The target is a MaoC-like domain-containing protein from Actinomycetes.

Target sequence: MTRLYAEDLSAGEVFELGTASVTEVEIIDFASQYDPLPIHVSREVAANGPFGGIIGSAAHSLALYSGLASRMFVPRLALVAGKGIERMRLPNPLRPDVIHTASITILGVSPRFRGDAPTTDRADLRCAGQLVDADGRVVLTMEPDSAPWGGGLRTGVSHAL

Starting binder, a 63-residue minibinder: GLDEMVEKIEDPEAKEFLRKAVERFKNVSPNDPNYEYLYELLKLGIEAAIRGELEAYISALQS

The two are predicted to dock like this:
């Protein structure tokens, strides 16, 4: 299968990134190193807290999404680099032992052409990523930006990375 | 108290969420070393919900 260049993407396309879940122990282990607030690391405190149990750290929600995107989407792109992440929102917490589903939507892409032919120039790609739990609650939204290659680099090579 | 503050919340979903949170907090002994922490966390959530800002509170709480 050939890689996706900028010209192969269209605004409105949705890519399913699959599912993931984390256990309570995984949440506690992550937070113990990176975000050791009582609501993330203490079962007793969290059980009496606003959510009635352990919830994941904000960074852990991002890590879960990033893992799915890095396996299921990024390798398909003829990608030069990520450019950043914008407008990250965390409307609902990451909950233990709940299946979460990730997707990414193409918001816009700016391929360059010479006449009808795509160039080798880098494009801008804006996306909207989301992570949604099994009850339909949005756990994370964000807007990753990147710079994929233009389709002019497609040269007849019989395989691609 | 907190029960009275919760009833000032206008959004029905936010009110129900915070009512359940207040009920869980009633299980915490005033001598528990985490009592003040949990009380303040809950009070801030209720105050945010009264202002229609519960989502911002939930987002900030996770950080």

The target's site comprises a helical stretch from Pro38 to Asn48, the following loop through Pro50 and Phe51, residues around Ala58, and a loop from Met88 to Pro93. All structures here are computed, and each change in binding is a model's prediction rather than a measurement.

Each mutant is built on and compared with the best design so far, the incumbent, and its substitutions carry forward only if it takes that place. From here on, target residues are identified as such, and all others are the binder's.

## Mutant 1

What does Y57W do in helix 4?

Result: It is predicted to be beneficial and becomes the incumbent. Tyr57 only grazes target Pro50, whereas Trp57 rests against it. The broader ring probably covers the proline better, outweighing the contact Leu61 loses with target Ile39.

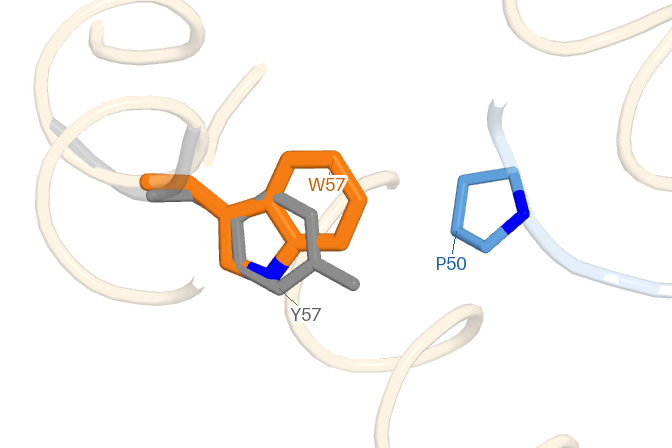
Y57W beside target Pro50, with the old side chain gray, the new one orange and target residues blue. The close-ups each come from a single predicted structure, whose polar contacts are dashed; the text follows the consensus of the predictions, so the two can differ.

## Mutant 2

How do R24W in helix 2 and L38Y in helix 3 fare?

Result: The predicted effect is strongly negative, and no reliable complex emerges. In the incumbent, Arg24 hydrogen-bonds to the target's Pro50 backbone, and Leu38 fits against target Val45 and Asn48. Either bulky ring could crowd this surface.

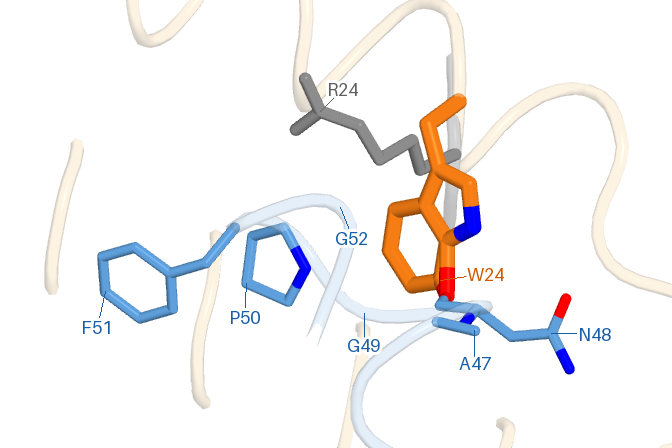
R24W near target Asn48, Pro50 and Gly52.

## Mutant 3

What follows from reversing a helix 4 charge with E55R?

Result: It is predicted to be deleterious. Arg55 keeps the glutamate's contact with target Pro91 and adds hydrogen bonds to that residue's backbone and to target Asn92. These gains do not explain the loss, but repulsion from nearby target Arg89 might.

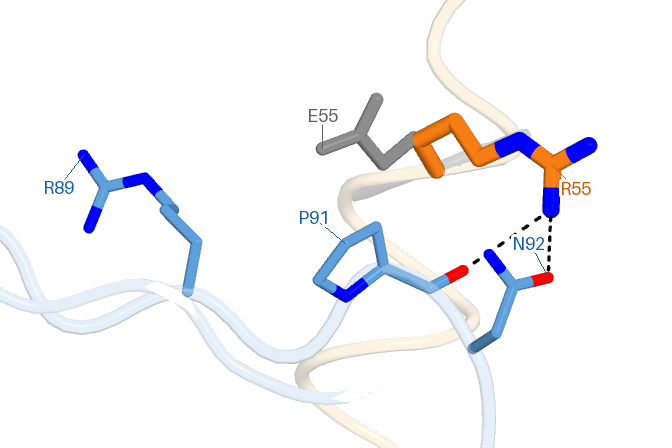
E55R with target Arg89, Pro91 and Asn92.

## Mutant 4

What do I58V, S59M and S63K do at the C-terminal end?

Result: Together they are predicted to be damaging. Val58 still meets target Phe51, Met59 adds target Arg89 to the serine's contact with target Leu90, and position 63 stays peripheral. The contacts reveal no clear cause.

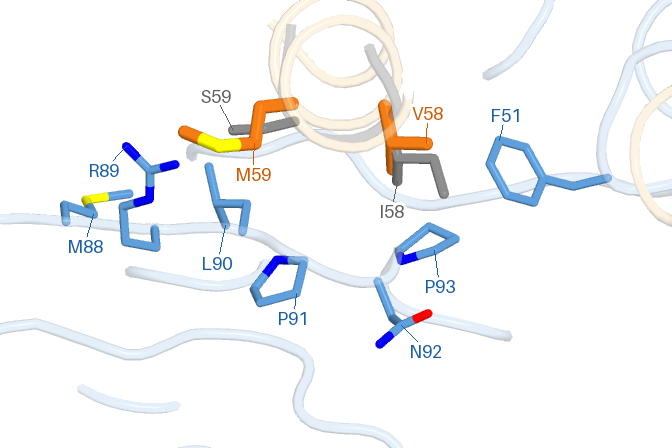
I58V and S59M near target Phe51, Arg89 and Leu90.

## Mutant 5

How does Y37K in helix 3 combine with E55M?

Result: The pair is predicted to be highly deleterious, leaving the binder's placement uncertain. Tyr37 spreads across target Pro38, Ile39 and Val45, a nonpolar patch that probably suits lysine poorly. Replacing Glu55 beside target Pro91 may also contribute.

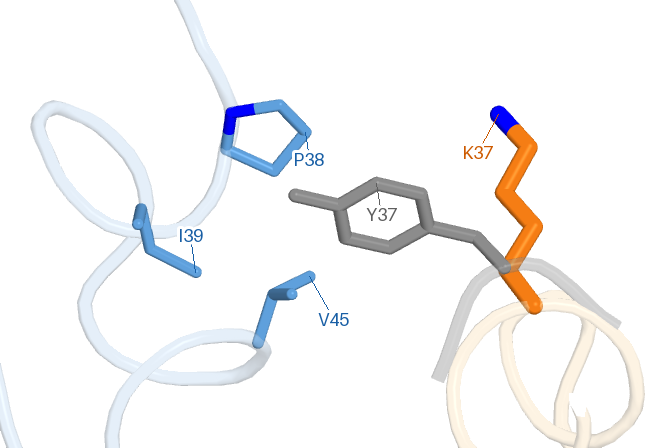
Y37K beside target Pro38, Ile39 and Val45.

## Mutant 6

What happens with A21E, R24K and L61P?

Result: Their predicted effect is severely negative, with no trustworthy docking. A charge replaces Ala21 against target Pro50, and lysine may miss the backbone hydrogen bond Arg24 makes there. Proline could also distort helix 4 where Leu61 meets target Phe51.

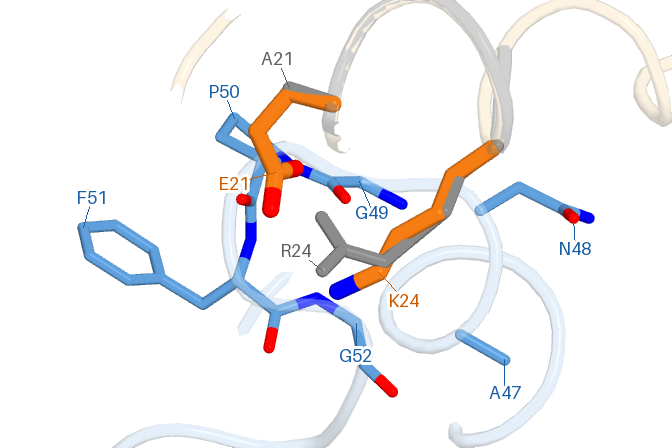
R24K and A21E overlaid on the earlier design's pose, near target Asn48 and Pro50.

## Mutant 7

What is the effect of A21E, I58Q, L61E and S63E?

Result: This mutant is predicted to be very damaging and has no dependable binding geometry. Ala21, Ile58 and Leu61 give target Pro50 and Phe51 nonpolar partners. Burying polar or charged replacements would probably cost hydration with little in return.

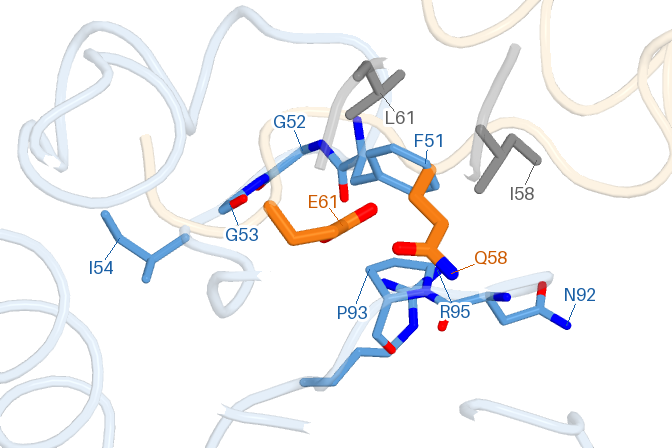
I58Q and L61E overlaid on the earlier design's pose, around target Phe51.

## Mutant 8

How do the aliphatic exchanges L41I and L61V fare?

Result: They are predicted to be advantageous, giving a new incumbent. Ile41 in helix 3 stays on target Pro50, and Val61 on target Phe51. Trp57 now reaches that phenylalanine too, perhaps because valine leaves more room, although neither substitution is tested alone. Meanwhile, Phe17 loses target Pro50 and Gln62 loses target Pro93.

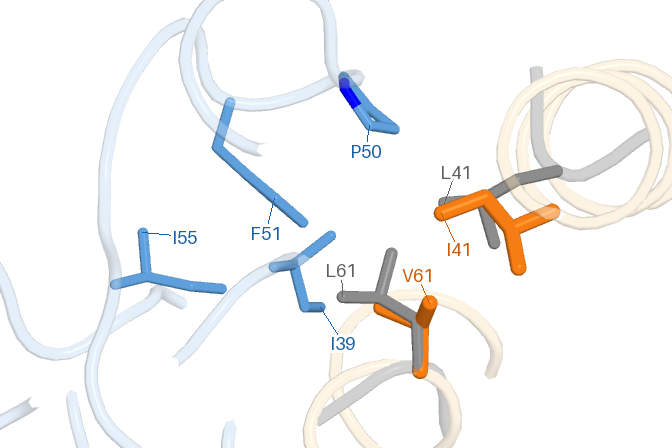
L61V and L41I around target Pro50 and Phe51.

## Mutant 9

What do V28T in a loop and Q62M in helix 4 bring?

Result: The predicted effect is negative. Thr28 makes less contact with target Asn48 than valine does. Met62 lies against target Leu90, Asn92 and Pro93 but forfeits glutamine's hydrogen bond to the target's Leu90 backbone, which extra packing may not repay.

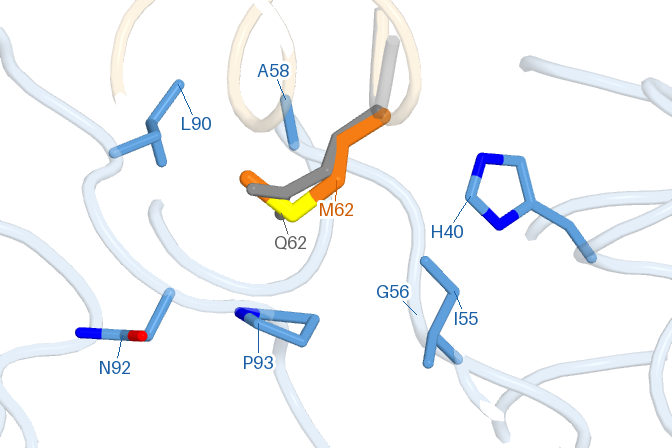
Q62M among target His40, Leu90, Asn92 and Pro93.

## Mutant 10

What comes of R24N, V28F, I58V and S59A?

Result: The combination is predicted to be beneficial and takes over as the incumbent. Asn24 keeps one of arginine's hydrogen bonds, to the target's Gly49 backbone, and Phe28 replaces valine against target Asn48. Val58 touches target Phe51 and Asn92, while Ala59 keeps serine's contact with target Leu90 without its hydrogen bond.

Phe17 also regains target Pro50, and Leu38 reaches target Gly49. A closer overall fit is plausible, but no single substitution can be credited.

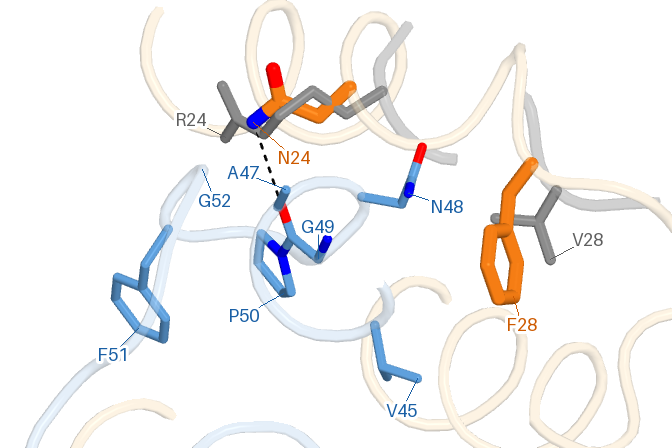
R24N and V28F beside target Asn48 and Gly49.

## Mutant 11

How does the design respond to A21L, F28M, E55D and A59M?

Result: They are predicted to be strongly deleterious, and the complex is poorly defined. Leucine may overfill Ala21's space against target Pro50. Glu55 forms a salt bridge with target Arg89 in the incumbent, which the shorter aspartate might not sustain. The other two substitutions could share the blame.

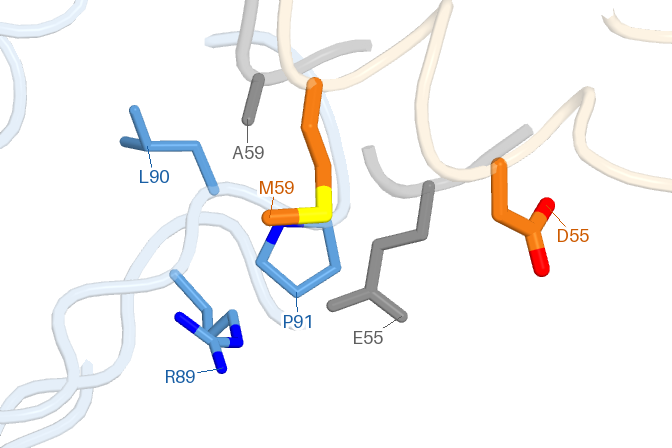
A59M and E55D near target Arg89, Leu90 and Pro91.

## Mutant 12

What do L2F, P33E and A59F do together?

Result: The predicted effect is positive, and this mutant becomes the incumbent. Positions 2 and 33 make no persistent target contact before or after. Phe59 offers target Leu90 more nonpolar surface than alanine does, a plausible explanation, though indirect effects of the other substitutions remain possible.

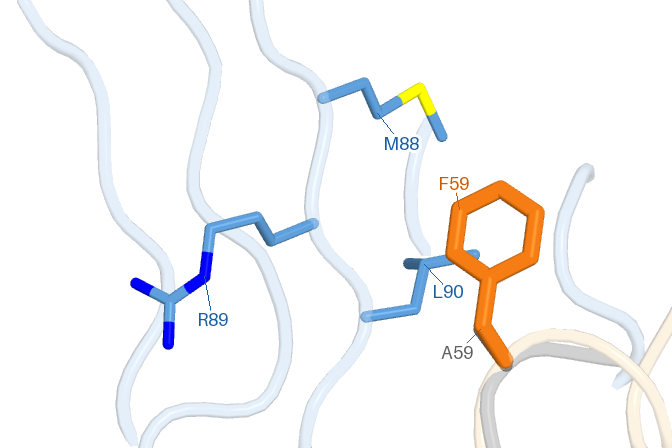
A59F beside target Met88, Arg89 and Leu90.

## Mutant 13

How does helix 4 take V58L, F59S, A60S and V61L?

Result: The set is predicted to be highly damaging. Leu58 and Leu61 meet target Phe51, but Trp57 loses it. Ser59 trades aromatic packing on target Leu90 for a hydrogen bond to its backbone, and position 60 stays off the interface. The lost ring contacts probably outweigh gains at Tyr37 and Gln62.

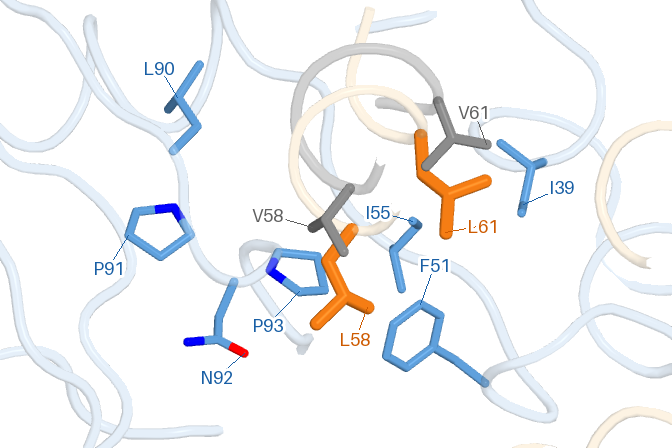
V58L and V61L around target Phe51.

## Mutant 14

What does Q62F do alone?

Result: Its predicted effect is strongly negative. Phe62 touches target Phe51, Ile55, Leu90, Asn92 and Pro93, yet hydrogen bonds to target His40 and the target's Leu90 backbone vanish. Val61 also loses target Phe51. As with methionine, added packing seems a poor exchange for glutamine's polar anchoring.

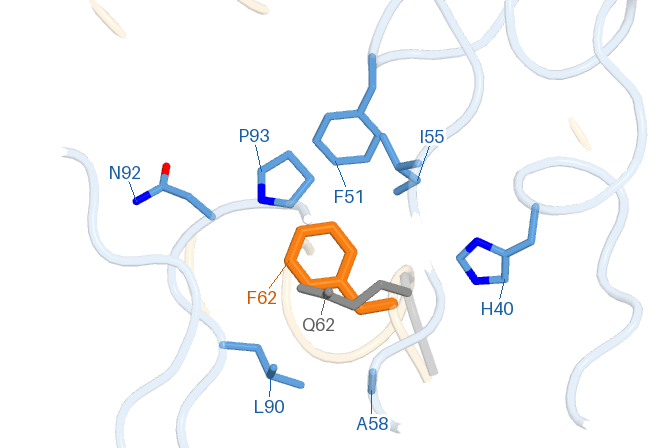
Q62F among target His40, Phe51, Leu90 and Pro93.

## Mutant 15

What follows from A21L, Y37N and F59Y?

Result: They are predicted to be severely deleterious, with no credible bound arrangement. Asparagine is probably too small and polar for Tyr37's patch on the target, and leucine may crowd target Pro50. The effect of Tyr59 near target Leu90 cannot be separated.

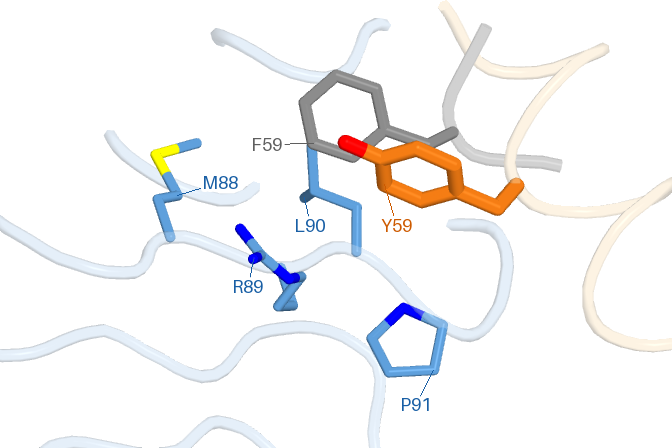
F59Y near target Arg89 and Leu90.

## Mutant 16

What does V58L do by itself?

Result: It is predicted to be neutral, so the incumbent stays. Leu58 makes firmer contact with target Phe51 and Pro91 than valine does, and Phe59 reaches target Met88, without evident benefit. Mutant 13's decline therefore probably involves its other substitutions.

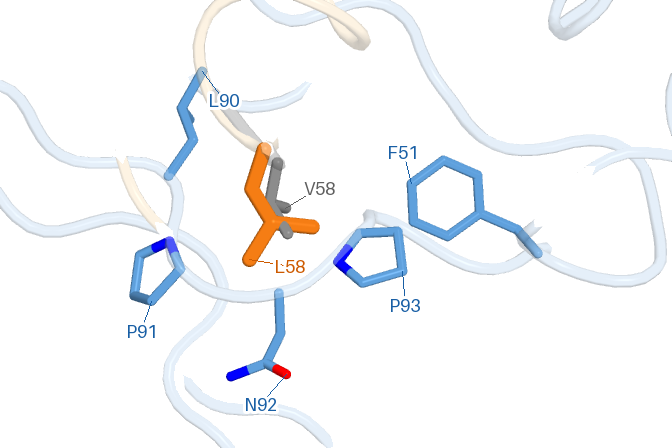
V58L between target Phe51 and Pro91.

## Mutant 17

How do F17V, F28P, Y37L and E55F fare?

Result: The predicted effect is sharply negative, and the binder's position is unresolved. Rings are removed from target Pro50 and Phe51 (position 17), target Asn48 (position 28) and the target's Ile39 patch (position 37). Phe55 cannot form a salt bridge either, so several losses may add up.

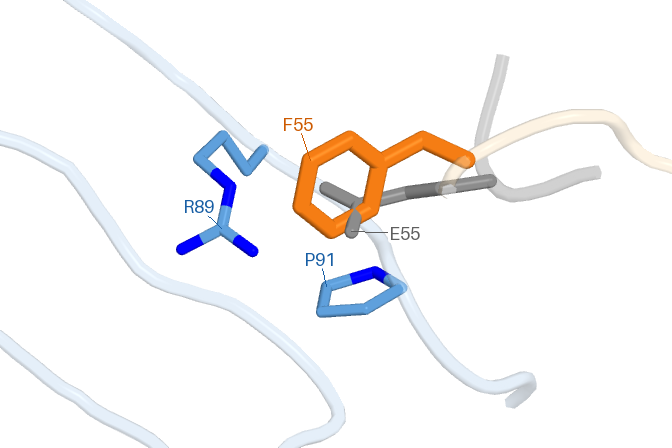
E55F overlaid on the earlier design's pose, beside target Arg89 and Pro91.

## Mutant 18

What do N24K, F25L and N34E change?

Result: Together they are predicted to be very damaging. Lys24 still touches target Asn48 but loses the hydrogen bond to the target's Gly49 backbone, while position 25 remains marginal. Glu34 loses target Pro38 and takes over from Asp32 as the negative charge near target Glu44. Both the missing bond and repulsion may contribute.

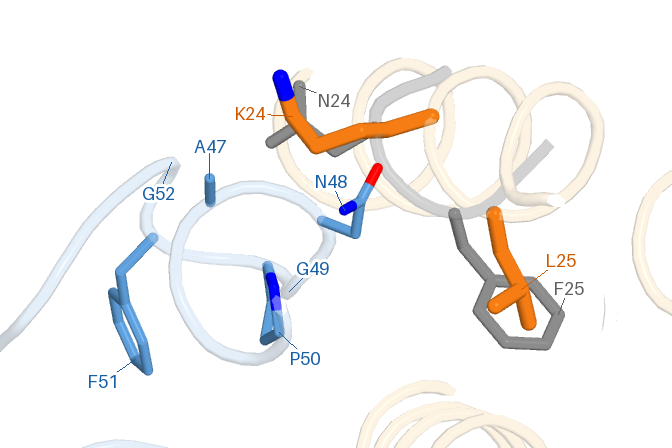
N24K and F25L near target Asn48 and Gly49.

## Mutant 19

What results from F17S, N34G, V61T and Q62N?

Result: This mutant is predicted to be strongly deleterious and yields no convincing complex. Ser17 and Thr61 put hydroxyls where nonpolar groups meet target Phe51, and Gly34 has no side chain for target Pro38 and Val45. Asn62 may be too short to reach the target's Leu90 backbone.

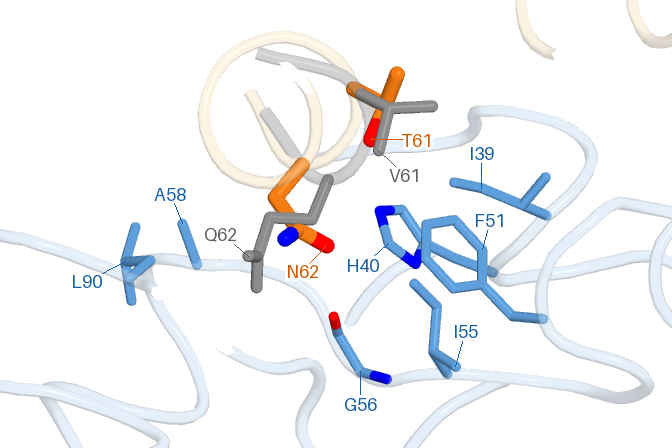
Q62N and V61T near target His40, Phe51 and Leu90.

## What the target wants

The best design is mutant 12, predicted to be far better than the start, with a confidently modelled interface. It carries L2F, R24N, V28F, P33E, L41I, Y57W, I58V, S59F and L61V.

Final sequence: GFDEMVEKIEDPEAKEFLRKAVENFKNFSPNDENYEYLYEILKLGIEAAIRGELEAWVFAVQS

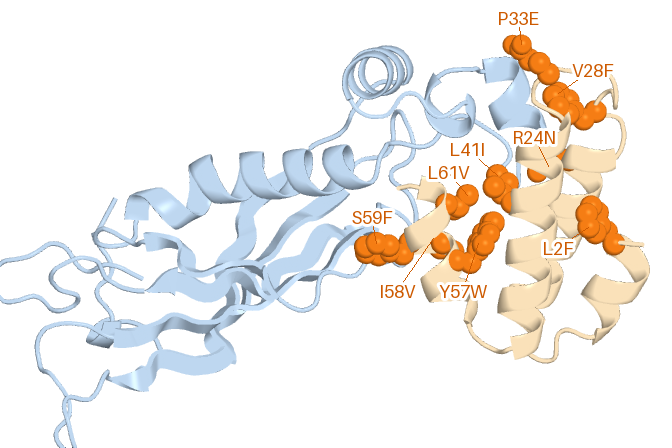
The final complex, with the target pale blue, the binder pale orange and side chains that differ from the start as orange spheres.

The predictions favor a nonpolar cradle for target Pro50 and Phe51, made of aromatic Phe17 and Trp57, small Ala21, and aliphatic Ile41 and Val61. Position 58 tolerates valine or leucine. Around this core, they favor rings at position 37 on target Pro38, Ile39 and Val45, at 28 on target Asn48, and at 59 on target Leu90, with Leu38 covering target Val45 to Gly49.

The favored polar partners are Gln62 for the target's Leu90 backbone, Asn24 for its Gly49 backbone, and Glu55 for its Arg89. Single substitutions support Trp57, Gln62 and Glu55 most directly, while the other preferences rest on grouped substitutions and modelled contacts.

The predictions disfavor arginine at 55 and nonpolar replacements at 62, even when these add contacts. More tentatively, they argue against polar groups in the cradle, larger residues at 21, losing the ring at 37, and an acid at 34 near target Glu44.